Side-chain replacements in a minibinder against a Spongiibacter DUF2288 protein

The target is a DUF2288 domain-containing protein from Spongiibacter. Its site is a largely hydrophobic set of strands flanked by helices and loops, and the binder is a 66-residue protein with three helices.

Target sequence: MTDPQESDELLTKLNRETAKIPWEELQRFYAQGAVLEVSPKLDLVAVAAGMANDDTQTISPLLTSGQLGRVDTESAQKWTQEQASLWAVVVAPWVLVQTHRDLD

Starting binder: PIFSDDMFYLIYAALGPELGLSREEVRQEYRRMMAEWGPPAAELAEELARRNRAQGGPAAARRRAQ

Modelled complex:
């Protein structure tokens, strides 16, 4: 279904379910392989919507380029040590996370 | 279900362990992950919704402009 109203409603829902959360709260999901990292250059909610909409044409290139990928051990250790907070949204069974980048 | 076999397979094939799993074995892993982590993931989604309301999405962006 390509109704723009339905797509806008999904984006609105996912945006309302996206928030910053301490990495500590996500570690149990990471231990099970359920956490995916989204490049800070991408729109986290748009990526989540693509996954929820079964939009393989949008998602496949992100996987190939590494812009959507697993959280490696070095990143997980860094976030634990820094007590980092990340943007997160759930597209079950996956938890999508994104680091915050401030441009000074 | 919102999430198709094709999307899960695409992600798992790209990012999962290189175990040489058949498509049926990947389907079994999907079922395992949803059964074990579906309910905790739903609870996490509710927590994120609560944090979103407390954090103020568009309002937070306006505060950064100050």
């Amino acid at each position: 279904m390509t109704d723009p109203q339905e797509s806008d409603e999904l984006l609105t829902k996912l945006n309302r379910e996206t928030a910053k959360i301490p990495w500590e709260e996500l570690q149990r999901f990471y231990a099970q392989g359920a956490v995916l990292e989204v490049s800070p250059k991408l729109d986290l909610v748009a990526v989540a919507a693509g996954m929820a909409n079964d939009d393989t044409q949008t998602i496949s290139p992100l996987l190939t380029s590494g812009q959507l990928g697993r959280v490696d051990t070095e990143s997980a250790q860094k976030w634990t040590q820094e007590q980092a907070s990340l943007w997160a949204v759930v597209v079950a069974p996956w938890v999508l996370v994104q680091t915050h980048r401030d441009l000074d | 279900p919102i999430f198709s076999d094709d999307m899960f397979y695409l992600i798992y094939a790209a990012l999962g362990p290189e175990l040489g799993l058949s498509r049926e074995e990947v389907r079994q892993e999907y079922r395992r992950m949803m059964a074990e982590w579906g309910p905790p993931a739903a609870e996490l989604a509710e927590e994120l919704a609560r944090r979103n309301r407390a954090q103020g999405g568009p309002a937070a962006a306006r505060r950064r402009a100050q």

All structures and binding outcomes here are computational estimates, and none has been measured.

At the start, the binder's first helix lies against target Met51, Ile59, Leu63 and Trp94, while its second runs past target Phe29, Val90 and Ile21. Each trial modifies the running best and is compared with it. Residues belong to the binder unless marked as the target's.

Trial 1 puts serine in place of Pro1 and tyrosine in place of Phe8, and predicted affinity is higher. Position 1 has no steady contact either way. In the first helix, Tyr8 keeps phenylalanine's contact with target Trp94 and adds target Pro93. Aromatic rings pack well against proline, which may explain the gain, although the replacements are not tested separately. Both carry forward.

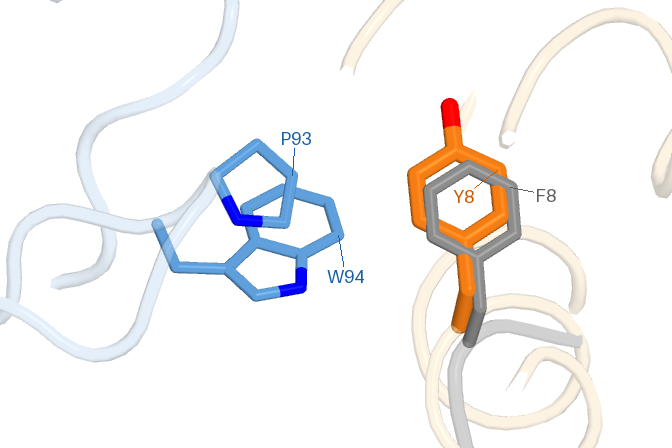
Tyrosine in place of Phe8, with the old side chain gray, the new one orange, and target Pro93 and Trp94 blue. Here and below, any dashes link polar atoms that lie close in one sampled model; some don't hold up in repeat predictions, and the text doesn't count them.

Trial 2, with phenylalanine in place of Leu15 and tyrosine in place of Arg51, ranks worse. At the end of the first helix, Phe15 trades target Leu63 for Leu36 and loses a backbone hydrogen bond to target Arg70. Tyr51 adds target Pro22, but Glu47 now sits near target Glu25. The lost bond or the neighboring negative charges could be responsible, and neither replacement is kept.

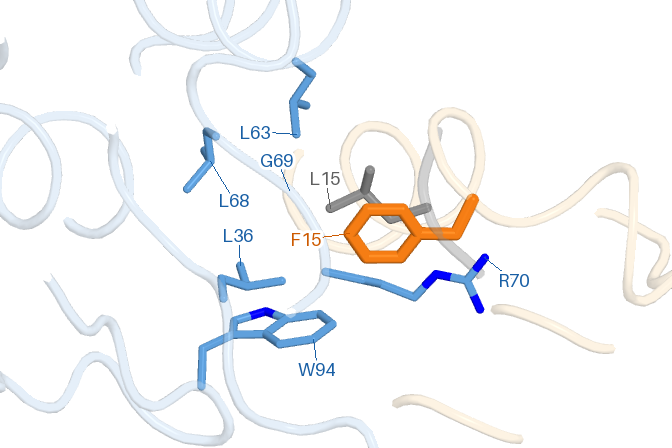
Phenylalanine in place of Leu15, with target Leu36, Leu63, Gly69 and Arg70.

Trial 3 has methionine in place of Ile11 and alanine in place of Leu48. The modelled interaction gets weaker. Met11 loses target Leu36, and alanine cannot fill the space leucine occupies against target Ile21, Ala88 and Val89. The missing packing probably outweighs a new salt bridge from Arg51 to target Glu25. The running best stands.

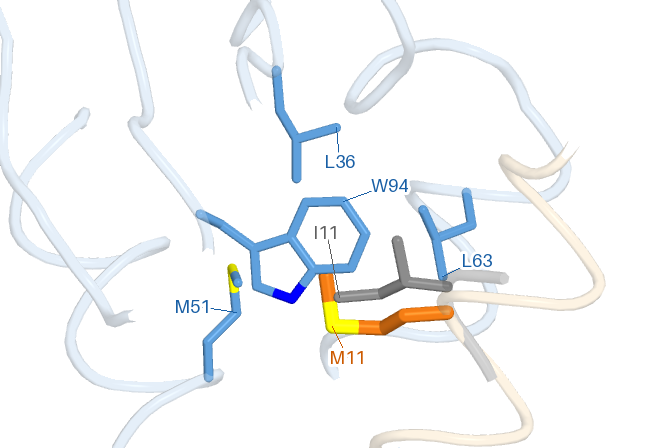
Methionine in place of Ile11, with target Leu36, Met51, Leu63 and Trp94.

In trial 4, isoleucine in place of Leu44 and threonine in place of Pro58 leave predicted affinity about the same. Midway along the second helix, Ile44 holds target Phe29 and Val90 but loses target Leu26 and Val95, while position 58 remains peripheral. New contacts elsewhere, including a salt bridge from Glu43 to target Arg28, may compensate. Neither is retained.

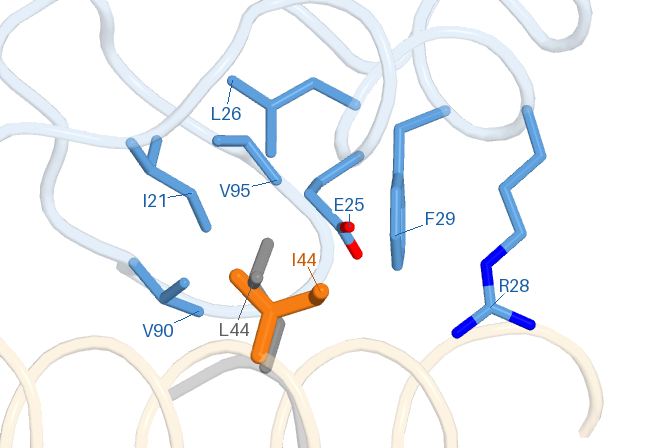
Isoleucine in place of Leu44, with target Leu26, Phe29, Val90 and Val95.

Trial 5 uses proline in place of Leu44 and leucine in place of Asn52, and ranks far worse. Of leucine's partners, Pro44 retains only target Phe29. Leu52 finds hydrophobic packing on the strands but cannot make asparagine's hydrogen bonds to the backbone of target Asn15 and Thr18. The binder shifts, and its first helix loses contacts too. Proline may distort the second helix just as a polar anchor disappears. Both are dropped.

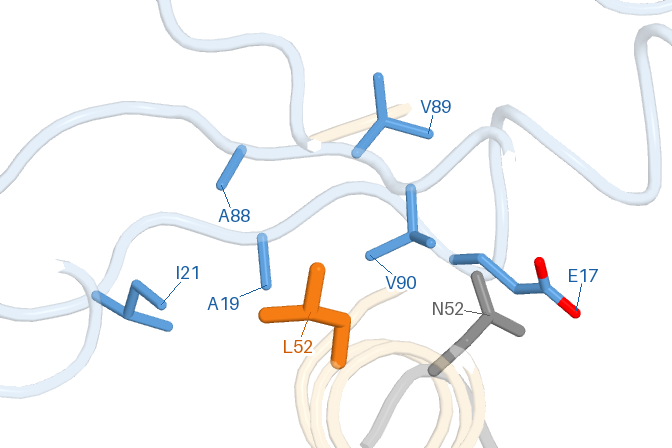
Leucine in place of Asn52 near target Ala19, Ile21, Ala88 and Val89, with the old binder laid onto the new pose.

With valine in place of Phe3 and threonine in place of Ala13 in trial 6, the modelled interaction gets stronger. In the running best, Phe3 rests only on target Met51. Val3 reaches target Val91 and Trp94 as well, and the backbones of Val3 and Ser1 hydrogen-bond to that of target Ala92. A compact, beta-branched residue plausibly helps this terminal loop lie extended against the target. Position 13 has no lasting contact before or after. Both replacements join the running best.

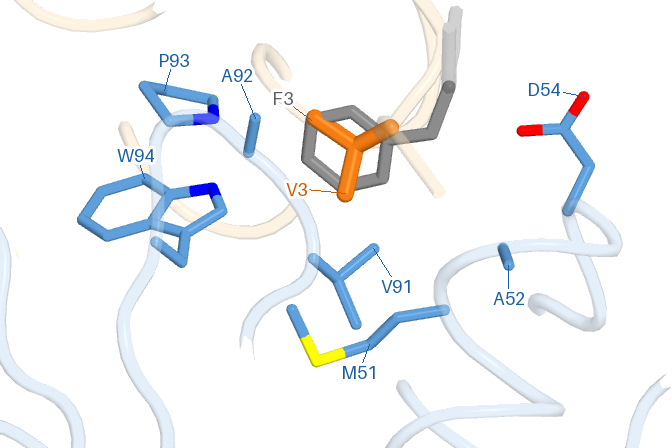
Valine in place of Phe3, with target Met51, Val91, Ala92 and Trp94.

Trial 7 puts asparagine in place of Gly16 and leucine in place of Trp37, and the design ranks better. In the loop after the first helix, glycine only grazes target Arg70, whereas asparagine hydrogen-bonds to it. Leu37 keeps target Phe29 and Gln32, while the contact with target Arg28 passes to Pro40. The new bond, the smaller side chain or both may help, and both replacements carry forward.

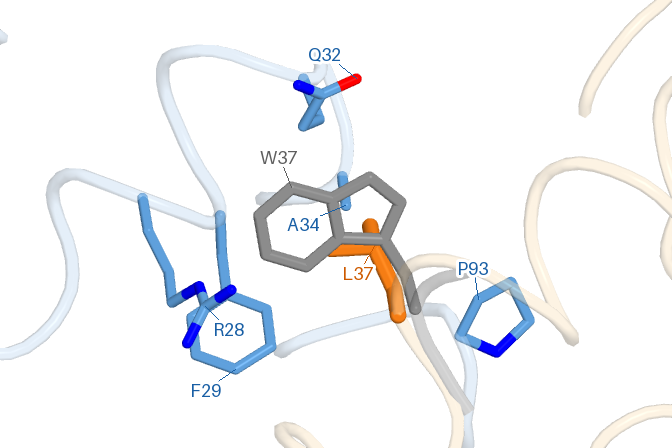
Leucine in place of Trp37, with target Arg28, Phe29 and Gln32.

Trial 8, with valine in place of Ile2 and isoleucine in place of Glu36, ranks about level. The shorter Val2 loosens contact with target Ala92, and position 36 only brushes target Gln32 either way. Both seem to lie at the interface's margin, and neither replacement is kept.

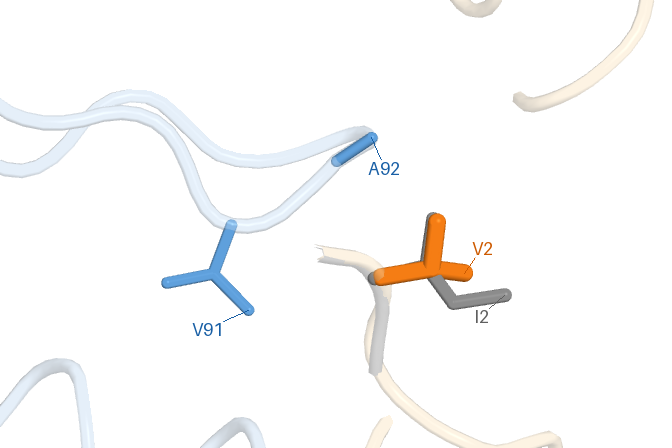
Valine in place of Ile2, with target Val91 and Ala92.

Trial 9 has tyrosine in place of Met7 and glutamate in place of Ala65. Predicted affinity is far lower. Tyr7 keeps methionine's partners and adds hydrogen bonds to the backbone of target Asp55 and Thr56, yet nearby Leu10 loses target Thr56 and Ile59. Position 65 makes no steady contact in either form. The rigid ring may crowd a spot that suits flexible methionine, though the contacts hardly explain so large a drop. Both are discarded.

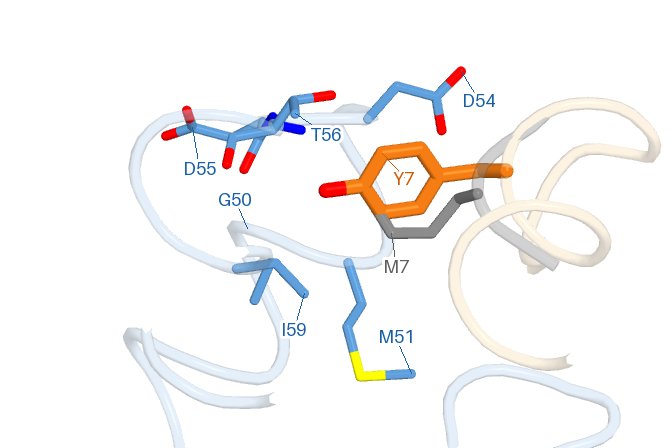
Tyrosine in place of Met7, with target Met51, Asp54, Asp55, Thr56 and Ile59.

In trial 10, threonine in place of Val3 and aspartate in place of Pro58 leave the modelled interaction essentially unchanged. Threonine, shaped like valine, keeps the backbone bond to target Ala92 and the contact with target Trp94. Extra hydrogen bonds to the backbone of target Val91 and Ala92 may offset its reduced packing. Asp58 gives up proline's contact with target Trp87. The running best stays.

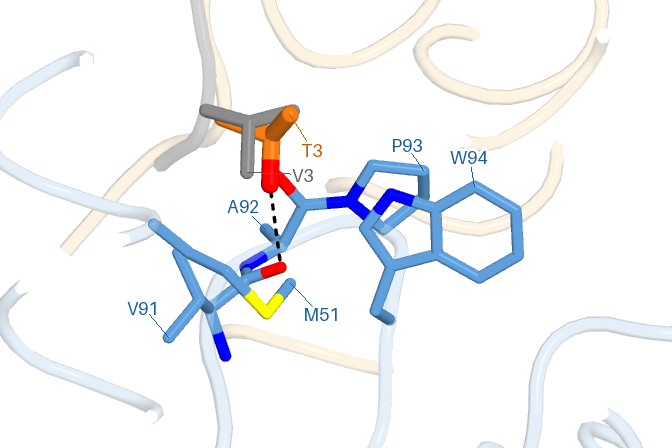
Threonine in place of Val3, with target Val91, Ala92 and Trp94.

Trial 11 uses leucine in place of Val3 and aspartate in place of Arg62, and ranks worse. Leu3 retains valine's contacts and adds target Pro93, but Ile2 and Ala41 both lose target Ala92. Asp62, in the third helix, merely skims target Thr12. Leucine's bulk may disturb neighboring packing, although the charge reversal could also matter. Neither is kept.

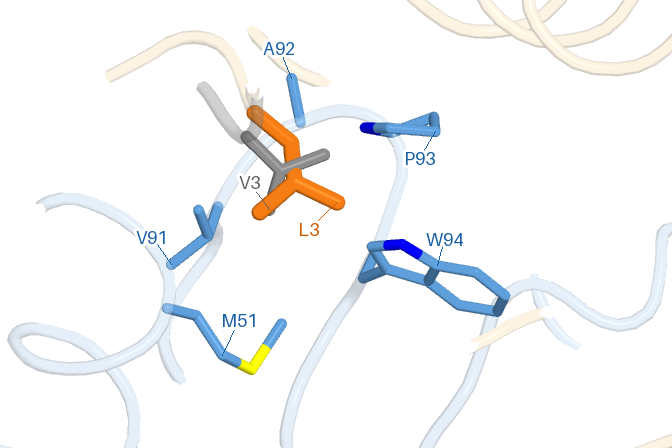
Leucine in place of Val3, with target Met51, Val91, Pro93 and Trp94.

With methionine in place of both Val3 and Ala45 in trial 12, predicted affinity is lower. Each position keeps its partners, which for position 45 means target Val90. However, Ile2 and Ala41 again lose target Ala92, and Leu10 loses target Ile59. This suggests that added volume at one or both positions displaces other contacts. Both are dropped.

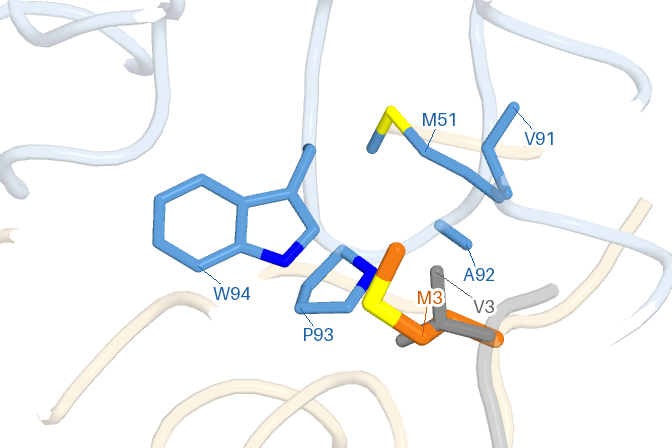
Methionine in place of Val3, with target Met51, Val91, Ala92 and Trp94.

Trial 13 puts leucine in place of Ala49 and phenylalanine in place of Gln55, with little change in rank. Late in the second helix, Leu49 firms up a marginal contact with target Arg16, while Phe55 loses glutamine's light touch on target Ala19 and Lys20. These changes appear minor or offsetting, and neither carries forward.

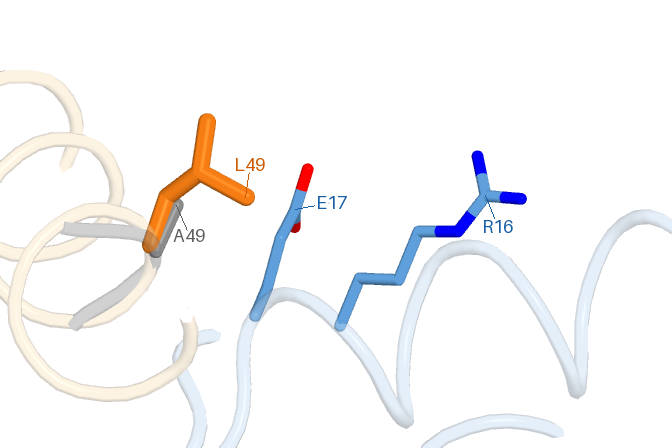
Leucine in place of Ala49, with target Arg16 and Glu17.

Trial 14 has glycine in place of both Ala41 and Arg51, and predicted affinity holds about steady. Their respective contacts with target Ala92 and Ile21 disappear. Glycine also tends to destabilize helices, so the tolerance suggests that these side chains contribute little. The running best is unchanged.

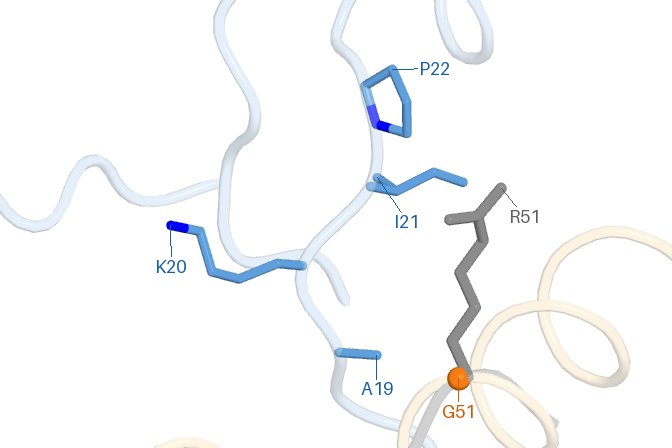
Glycine in place of Arg51, with target Ala19, Lys20, Ile21 and Pro22.

Trial 15, with arginine in place of Tyr30 and aspartate in place of Pro58, ranks about the same. Neither residue at position 30 engages the target consistently, and position 58 again loses target Trp87 at no evident cost. Neither is adopted.

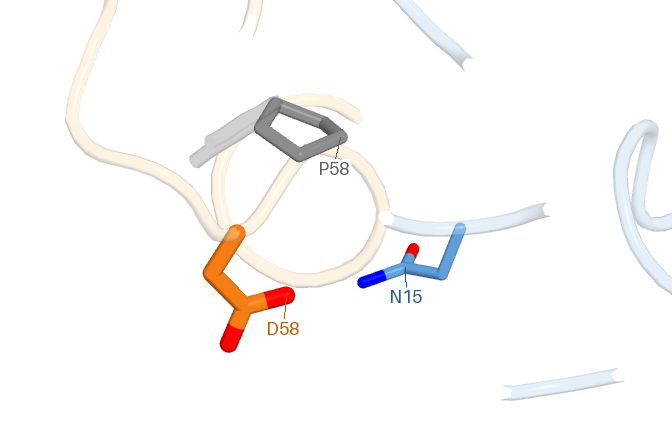
Aspartate in place of Pro58 near target Asn15, with the old binder laid onto the new pose.

Trial 16 combines isoleucine in place of Glu36 with aspartate in place of Pro58, and the modelled interaction is much as before. Position 36 still just grazes target Gln32, and Asp58 has no stable partner, supporting the view that proline's contact with target Trp87 is dispensable. Neither is kept.

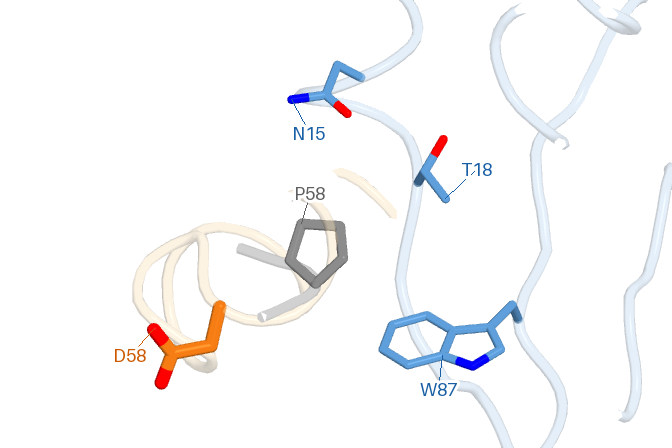
Aspartate in place of Pro58, with target Asn15, Thr18 and Trp87.

The overall best is the design from trial 7, carrying Ser1, Val3, Tyr8, Thr13, Asn16 and Leu37. It ranks far better than the start, and its interface is predicted with confidence.

Final binder: SIVSDDMYYLIYTALNPELGLSREEVRQEYRRMMAELGPPAAELAEELARRNRAQGGPAAARRRAQ

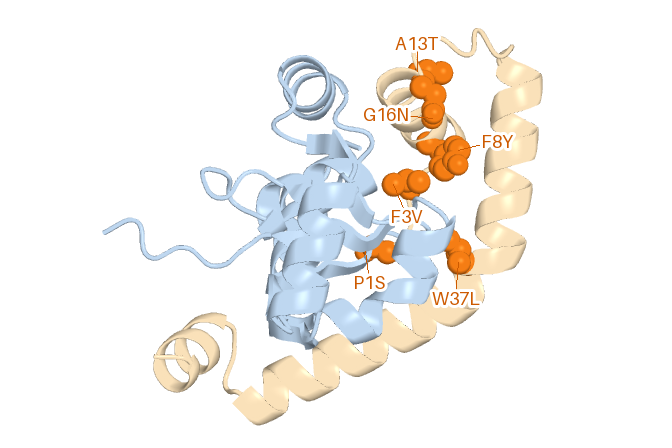
The final complex, with the target pale blue, the binder pale orange and side chains that differ from the start as orange spheres.

For this target, the predictions favor closely fitted hydrophobic packing with hydrogen bonds at its edges. Position 3 does best with a small beta-branched residue, valine or threonine, its backbone paired with target Ala92. Along the first helix, the favored set is flexible Met7, aromatic Tyr8 against target Pro93 and Trp94, and aliphatic Ile11 and Leu15. The second helix presents leucines at 37, 44 and 48 to the surface spanning target Phe29, Val90 and Ile21, with isoleucine tolerated at 44. Asn16 and Asn52 supply polar anchors to target Arg70 and the target backbone, while positions 30, 36 and 58 appear permissive.

Because the replacements come in pairs, individual blame remains an inference. With that limit, the predictions argue against larger side chains at 3 and 45, aromatic rings at 7 and 15, reduced packing at 11 and 48, proline at 44, and loss of the hydrogen-bonding side chain at 52.